Mutations in a minibinder against an acyl carrier protein from Streptosporangiales

Target sequence: MSPSEENVTAELMTFVRTRFLDGDPGGELEETSPLLEWGVLDSINSAVLLTFLNERWGDDVDLETIAARDFATVRGIAAMICARSAYPRSATSRSSSATS

Starting binder sequence: SKVTIVIENKKKESAEEVLDRALSAIEEILGVPGAKELIKKIIEERYDEKEDKFYSFDIGGYRVSILALFIGDDQIFLIRIN

The two are predicted to dock like this:
Amino acid sequence: MSPSEENVTAELMTFVRTRFLDGDPGGELEETSPLLEWGVLDSINSAVLLTFLNERWGDDVDLETIAARDFATVRGIAAMICARSAYPRSATSRSSSATS
Amino acid sequence: SKVTIVIENKKKESAEEVLDRALSAIEEILGVPGAKELIKKIIEERYDEKEDKFYSFDIGGYRVSILALFIGDDQIFLIRIN
């Protein structure tokens, strides 16, 4: 059930390209592109992005694990998602929670 | 039920009004008198700092989580009620 970082990165690249860059006609977006320096993630776009992440990769994303530095690049966002998804939805170490 | 609220804070009076209305709705959902003022105080103590802050507490049988993020020059609050 864990998404691969490559697949998450590809989905995020498409999302950023289509929702924030008008399709990126110049082909300038890379997974290491500095989104914060580019000004892509203003408050509205950040809210849109966060809503998408929550809907796509789950209710169980722990808000405590989210940091602003993770949003500097698409690669950083994907890594944040995949590090969270490498654990079961419960706080229980390595075993699934009976209540989850 | 689960509710996720994303609130922009651009240091404008309109942003403060949006936050106030969202917290009023949250207090009604929680059914805990005083929850709005408590949450507002937690958020306001971090308003002028350019640091990410996370708070989590149980109120009224719900888990309330608040994350204040600085993305670019804007502060964004994520509030989740589980």

All structures and outcomes here are computed rather than measured, with each mutation judged by the interface predicted for it.

Trial 1. Problem: What does D74Y, in the binder's fourth strand, do to the starting design? Solution: Predicted affinity rises. Asp74 touches target Ser43 and hydrogen-bonds to its backbone, whereas Tyr74 gives up that bond and rests against both Asp42 and Ser43. Binder Val6, Asn9 and Asp52 also gain contacts. A broad, neutral ring probably suits the neighborhood of Asp42 better than another negative charge. This variant becomes the parent sequence.

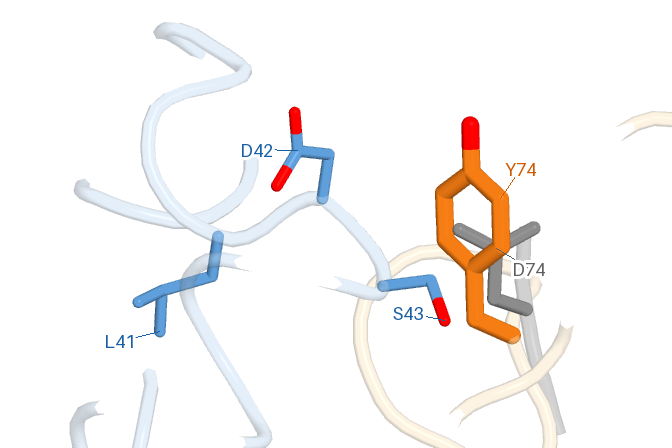
D74Y beside target Leu41, Asp42 and Ser43, with the old side chain gray, the new one orange and target residues blue. Here and below, any dashes link polar atoms that lie close in one sampled model; the text follows the consensus of the predictions, so the two can differ.

Trial 2. Problem: How does I71Y+L78G+R80K, in the binder's third and fourth strands, compare with the parent sequence? Solution: It comes out far behind in the prediction, with no reliable placement on the target. In the parent sequence, Ile71 nestles against target Leu41, Ser46, Ala68 and Phe71, Leu78 covers Leu50 and Leu63, and Arg80 hydrogen-bonds to Asn54 and the Gly58 backbone. Crowding by tyrosine or a cavity left by glycine could be responsible, but no single mutation can be blamed. All three are dropped.

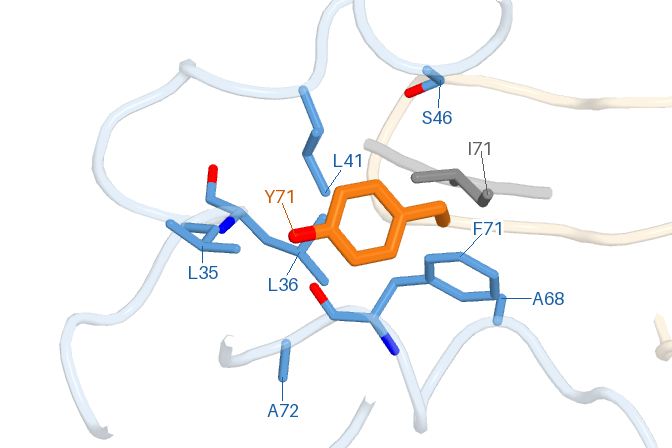
I71Y, laid onto the earlier design's pose, near target Leu41, Ser46, Ala68 and Phe71.

Trial 3. Problem: What follows from the charge reversal E8K in the binder's first strand? Solution: Predicted affinity falls. Glu8 leans on target Ser43, while Lys8 finds no lasting partner. Binder Leu69 also loses touch with target Leu50, and binder Ile71 with Ala68. A long, positive side chain may fit poorly here and unsettle neighboring packing. Glu8 stays.

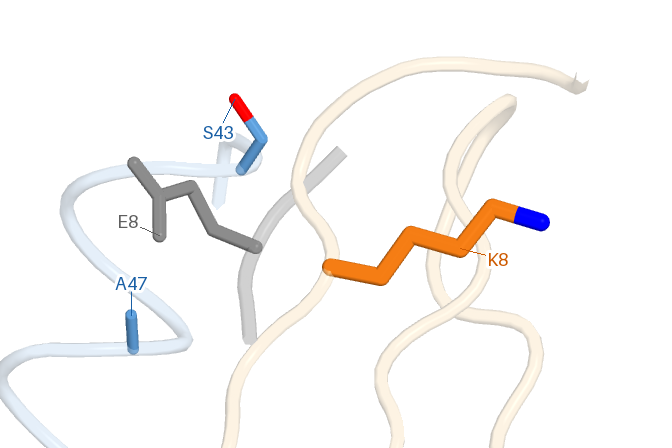
E8K near target Ser43 and Ala47.

Trial 4. Problem: How does the binder loop mutation D52M affect the complex? Solution: It is predicted to destabilize the complex severely, leaving the binder's position uncertain. Asp52 lies against target Ala67 and Ala68 and hydrogen-bonds to the Ala68 backbone. Methionine is longer and a poor hydrogen-bond acceptor, so it probably cannot replace this anchor. Asp52 is retained.

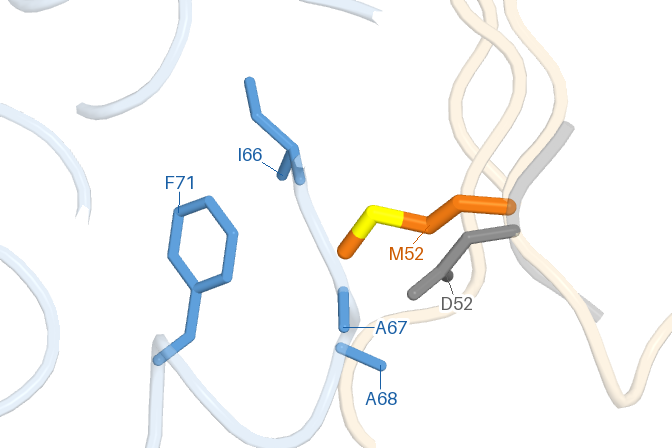
D52M beside target Ile66, Ala67 and Ala68.

Trial 5. Problem: What is the effect of K2R, near the binder's N-terminus? Solution: Predicted affinity is essentially unchanged. Lysine and arginine each form a salt bridge with target Asp59, so either positive side chain seems to serve. The parent sequence keeps Lys2.

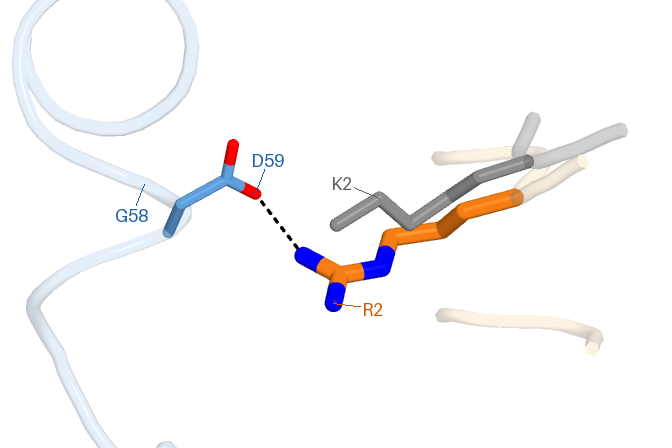
K2R near target Gly58 and Asp59.

Trial 6. Problem: How does L69E, in the binder's third strand, fare? Solution: Predicted affinity drops steeply, and no dependable binding arrangement emerges. Leu69 sits among target Leu50, Ile66, Ala67 and Phe71, all nonpolar. Glutamate would have to shed water there without a compensating partner for its charge, which likely explains the loss. Leu69 remains.

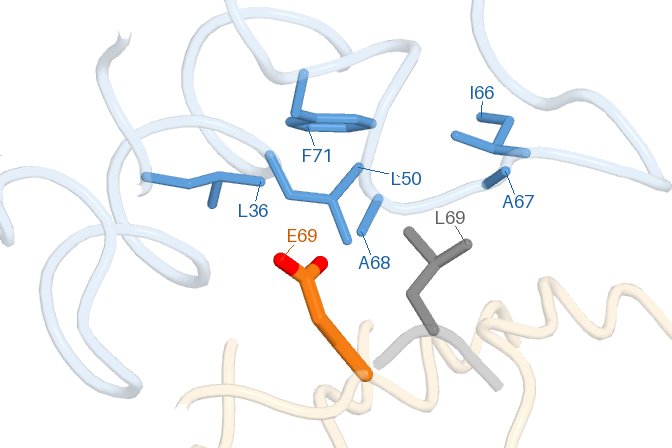
L69E among target Leu50, Ile66, Ala67 and Phe71.

Trial 7. Problem: What does T4D do in the binder's first strand? Solution: The prediction puts it level with the parent sequence. Thr4 touches target Asn54, and Asp4 adds a hydrogen bond to that contact. Meanwhile, binder Glu8 parts from target Ser43, and binder Leu67 from Leu63. These losses, or the cost of stripping water from aspartate, may offset the new bond. The mutation is not adopted.

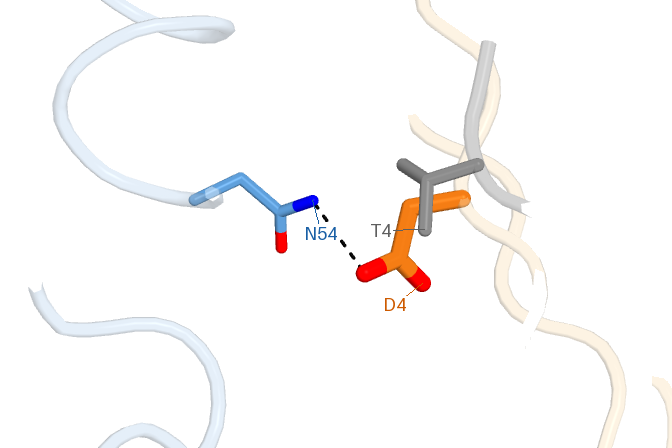
T4D next to target Asn54.

Trial 8. Problem: What happens with K10M+Y74R+R80K, which alters a binder loop and the fourth strand? Solution: The combination is predicted to diminish binding greatly, and the binder cannot be placed with confidence. Lys10 has no consistent target contact in the parent sequence, but Tyr74 covers target Asp42 and Ser43, and Arg80 bonds to Asn54 and Gly58. R80K also appears in trial 2, but never alone, so its share is unknown. The parent sequence stands.

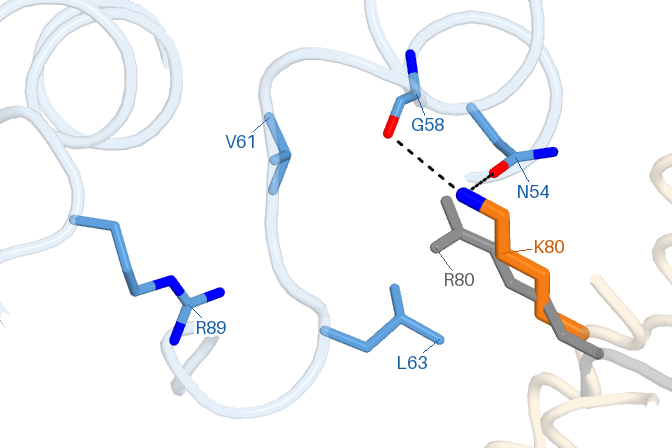
R80K near target Asn54, Gly58 and Leu63.

Trial 9. Problem: How does Y74E, in the binder's fourth strand, compare with the parent sequence? Solution: It comes out behind in the prediction. Glu74 touches and hydrogen-bonds to target Ser43 but lacks tyrosine's contact with Asp42. Binder Glu8 picks up target Ile44, while binder Asn9 loses its backbone bond to Ser43 and binder Ile71 leaves Ala68. As with the original aspartate, an acid beside Asp42 seems less suitable than the ring. Tyr74 stays.

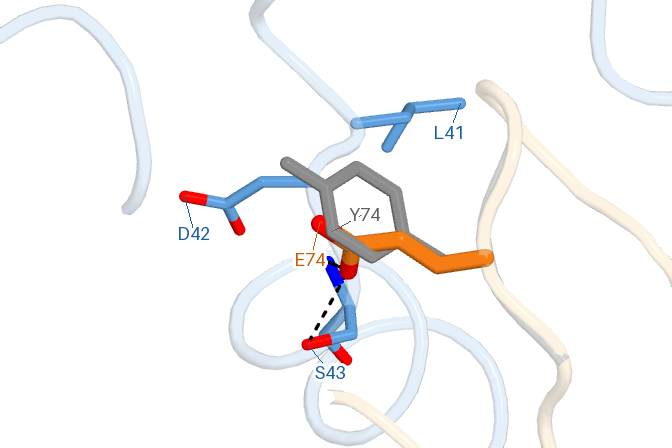
Y74E beside target Asp42 and Ser43.

Trial 10. Problem: What is the outcome of R80L, toward the end of the binder's fourth strand? Solution: Predicted affinity falls sharply, with no trustworthy docked structure. Arg80 lies along target Leu63 and hydrogen-bonds to Asn54 and the Gly58 backbone. Leucine offers only hydrocarbon, which may be a poor match for this partly polar edge of the site. Arg80 is kept.

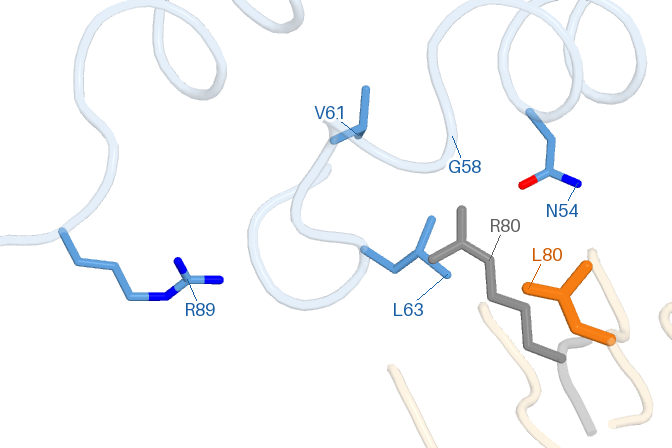
R80L near target Asn54, Gly58 and Leu63.

Trial 11. Problem: How does E8G+K10E+R80N, spanning the binder's first strand, a loop and the fourth strand, fare? Solution: Predicted affinity holds about steady. Gly8 only grazes target Ser43, Glu10 remains as unengaged as Lys10, and Asn80 merely brushes Asn54 and Leu63. Binder Thr4 also loses target Asn54. The contacts do not explain this tolerance. Arginine's hydrogen bonds are evidently dispensable in this combination, perhaps because asparagine is still polar or the other mutations compensate. None is carried forward.

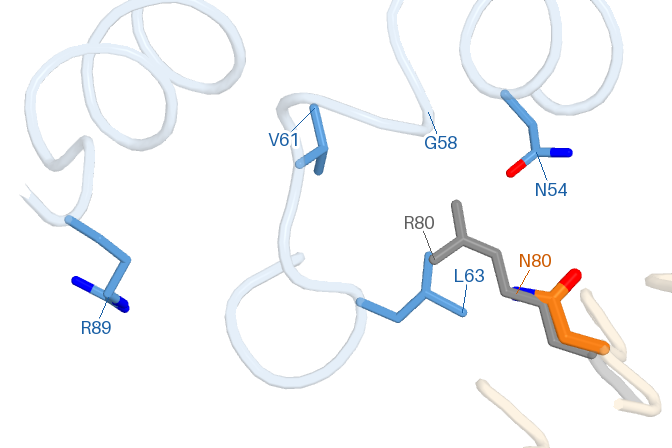
R80N near target Asn54 and Leu63.

Trial 12. Problem: What does F54G do in the binder's second strand? Solution: It is predicted to destabilize the complex greatly, and the binder finds no well-defined position. The Phe54 ring lies against target Leu63 and Glu64. Glycine removes that surface and, being flexible, may also loosen the strand. The mutation is discarded.

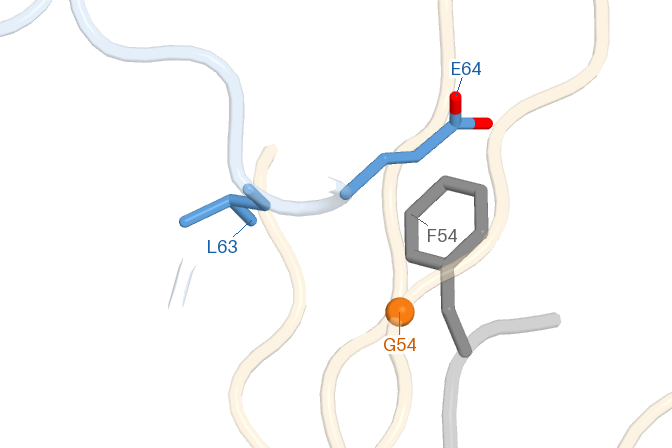
F54G beside target Leu63 and Glu64.

Trial 13. Problem: What does F54Y do at the same binder position? Solution: It is predicted to boost binding. Tyr54 keeps the ring's contacts with target Leu63 and Glu64, although binder Leu67 loses its own with Leu63. The hydroxyl may suit the polar surroundings of Glu64, but no new hydrogen bond appears, so the contacts leave the gain unexplained. F54Y joins the parent sequence.

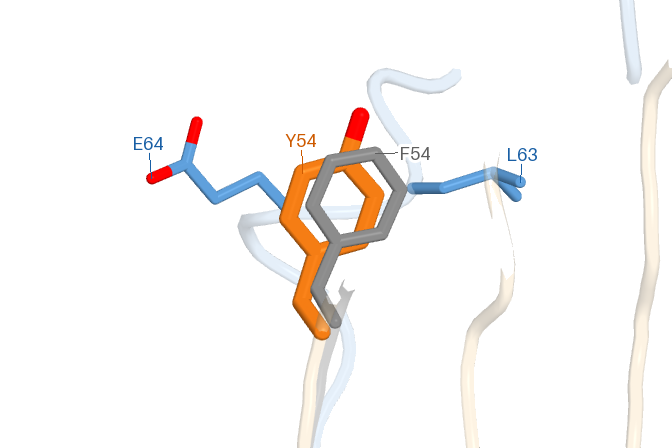
F54Y beside target Leu63 and Glu64.

Trial 14. Problem: How does Y74L, in the binder's fourth strand, affect the complex? Solution: Predicted affinity falls. Leu74 still touches target Asp42 and Ser43, but binder Asp52, Leu69 and Ile76 lose contact with target Ala67, Leu50 and Ser46, respectively. Being uncharged is apparently not enough here, and tyrosine's larger, flat ring may seat the whole sheet better. Tyr74 is retained.

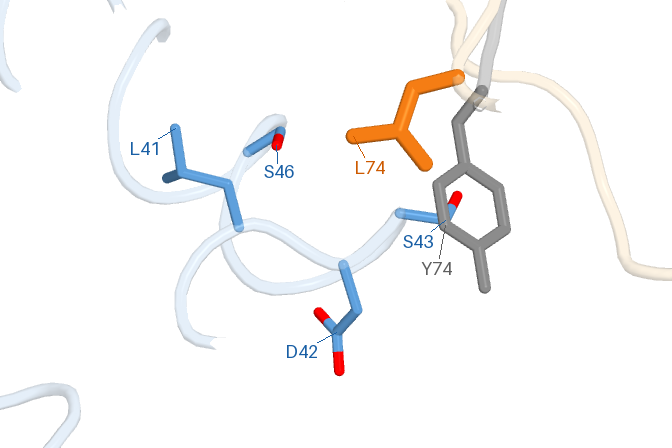
Y74L near target Asp42, Ser43 and Ser46.

Trial 15. Problem: What follows from G72Q, in the loop between the binder's third and fourth strands? Solution: The prediction shows little change. Gly72 scarcely reaches target Leu36 and Leu41, whereas Gln72 rests on both and hydrogen-bonds to the Leu36 backbone. Binder Leu67 also regains target Leu63. The added contacts bring no clear benefit, possibly because immobilizing a flexible side chain has a cost. The parent sequence keeps Gly72.

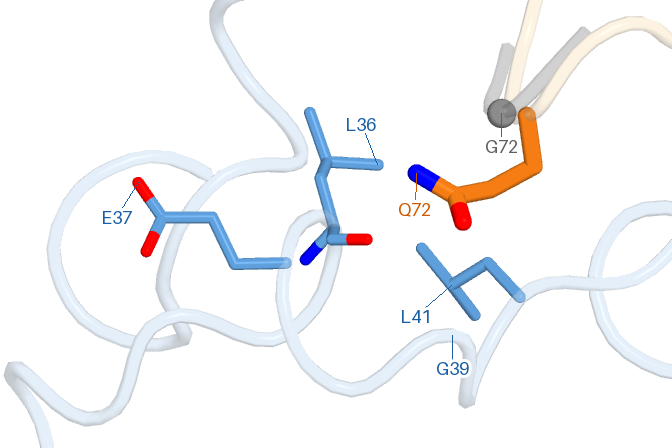
G72Q near target Leu36, Gly39 and Leu41.

Trial 16. Problem: How does D52E+F70E+R80Q, in a binder loop and the third and fourth strands, fare? Solution: It finishes far behind in the prediction, without a convincing bound arrangement. Glu52 lengthens the side chain that bonds to the target's Ala68 backbone, Glu70 puts a charge where phenylalanine only skims Ala68, and Gln80 replaces the arginine that reaches Asn54 and Gly58. Disturbing position 52 would fit trial 4, but the effects cannot be separated. All three are set aside.

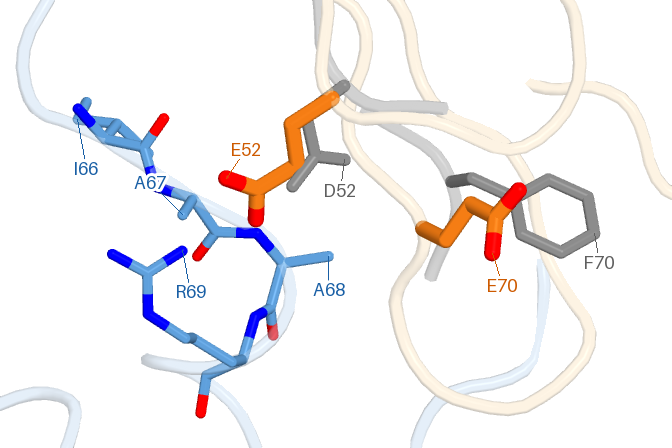
D52E and F70E, laid onto the earlier design's pose, near target Ala67, Ala68 and Arg69.

Trial 17. Problem: What is the effect of E8N+K12G+G72Q, in the binder's first strand and two loops? Solution: The set is predicted to stabilize the complex, and the binder shifts on the target. Where Glu8 simply touched target Ser43, Asn8 hydrogen-bonds to both its side chain and backbone and also meets Ala47. Position 12 has no lasting target contact before or after, and Gln72 engages Leu36 and Leu41 as in trial 15. Since G72Q alone made little difference, Asn8's short amide is a plausible contributor, though its effect is not isolated. All three enter the parent sequence.

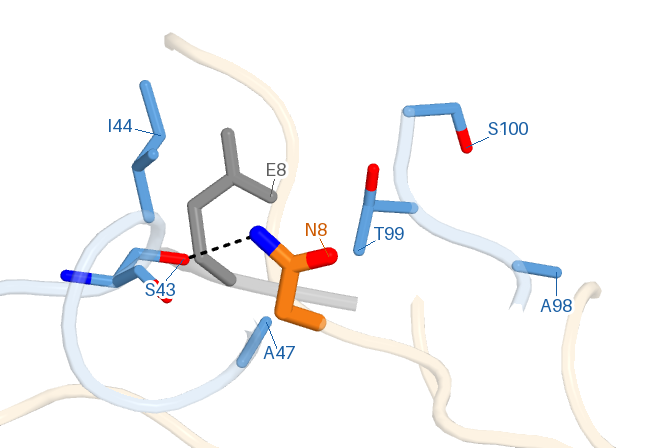
E8N near target Ser43, Ile44 and Ala47.

Trial 18. Problem: What does I76V do in the binder's fourth strand? Solution: Predicted affinity rises. Ile76 touches target Ser46 and Leu50, while Val76, one carbon smaller, keeps only Leu50. The binder shifts again, and its Gln72 loses the bond to the target's Leu36 backbone. Lost contacts do not explain a gain, but the smaller side chain may let the sheet settle more comfortably against this helix. I76V is kept.

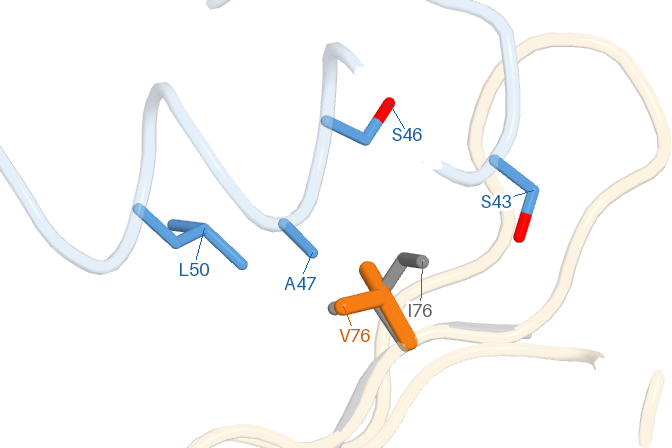
I76V near target Ser46, Ala47 and Leu50.

The best design carries E8N+K12G+F54Y+G72Q+D74Y+I76V. It comes out far ahead of the starting design in the prediction, and its interface is modelled with confidence.

Final binder sequence: SKVTIVINNKKGESAEEVLDRALSAIEEILGVPGAKELIKKIIEERYDEKEDKYYSFDIGGYRVSILALFIQDYQVFLIRIN

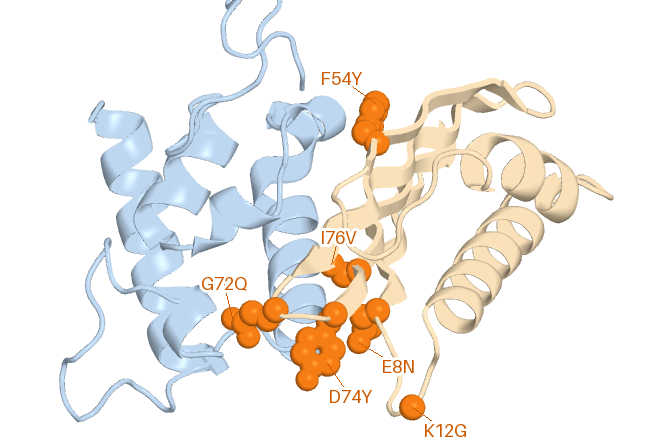
The whole final complex, with the target pale blue, the binder pale orange and side chains that differ from the start as orange spheres.

Against this target, the predictions favor a binder sheet with a nonpolar center. Binder Val6, Leu67, Leu69, Ile71, Val76 and Leu78 together cover target Leu41, Ala47, Leu50, Leu63, Ile66 and Phe71. Position 69 should stay hydrophobic, and valine is preferred to isoleucine at 76. Tyrosines are favored on either side, at binder position 54 against target Leu63 and Glu64, and at 74 against Asp42 and Ser43.

Around this center, the predictions favor well-placed polar groups, notably binder Asp52 at the target's Ala68 backbone and, less certainly, binder Asn8 at Ser43. Binder Arg80 reaches target Asn54 and Gly58, though asparagine is tolerated in one combination. Binder Gln72 ends up bonded to the backbone of target Gly39 and Leu41, but shows no clear benefit alone. The binder changes to avoid are glutamate at 69, glycine at 54, methionine at 52, leucine at 80, lysine at 8, and an acid or leucine at 74. An extra hydrogen bond does not by itself ensure higher predicted affinity.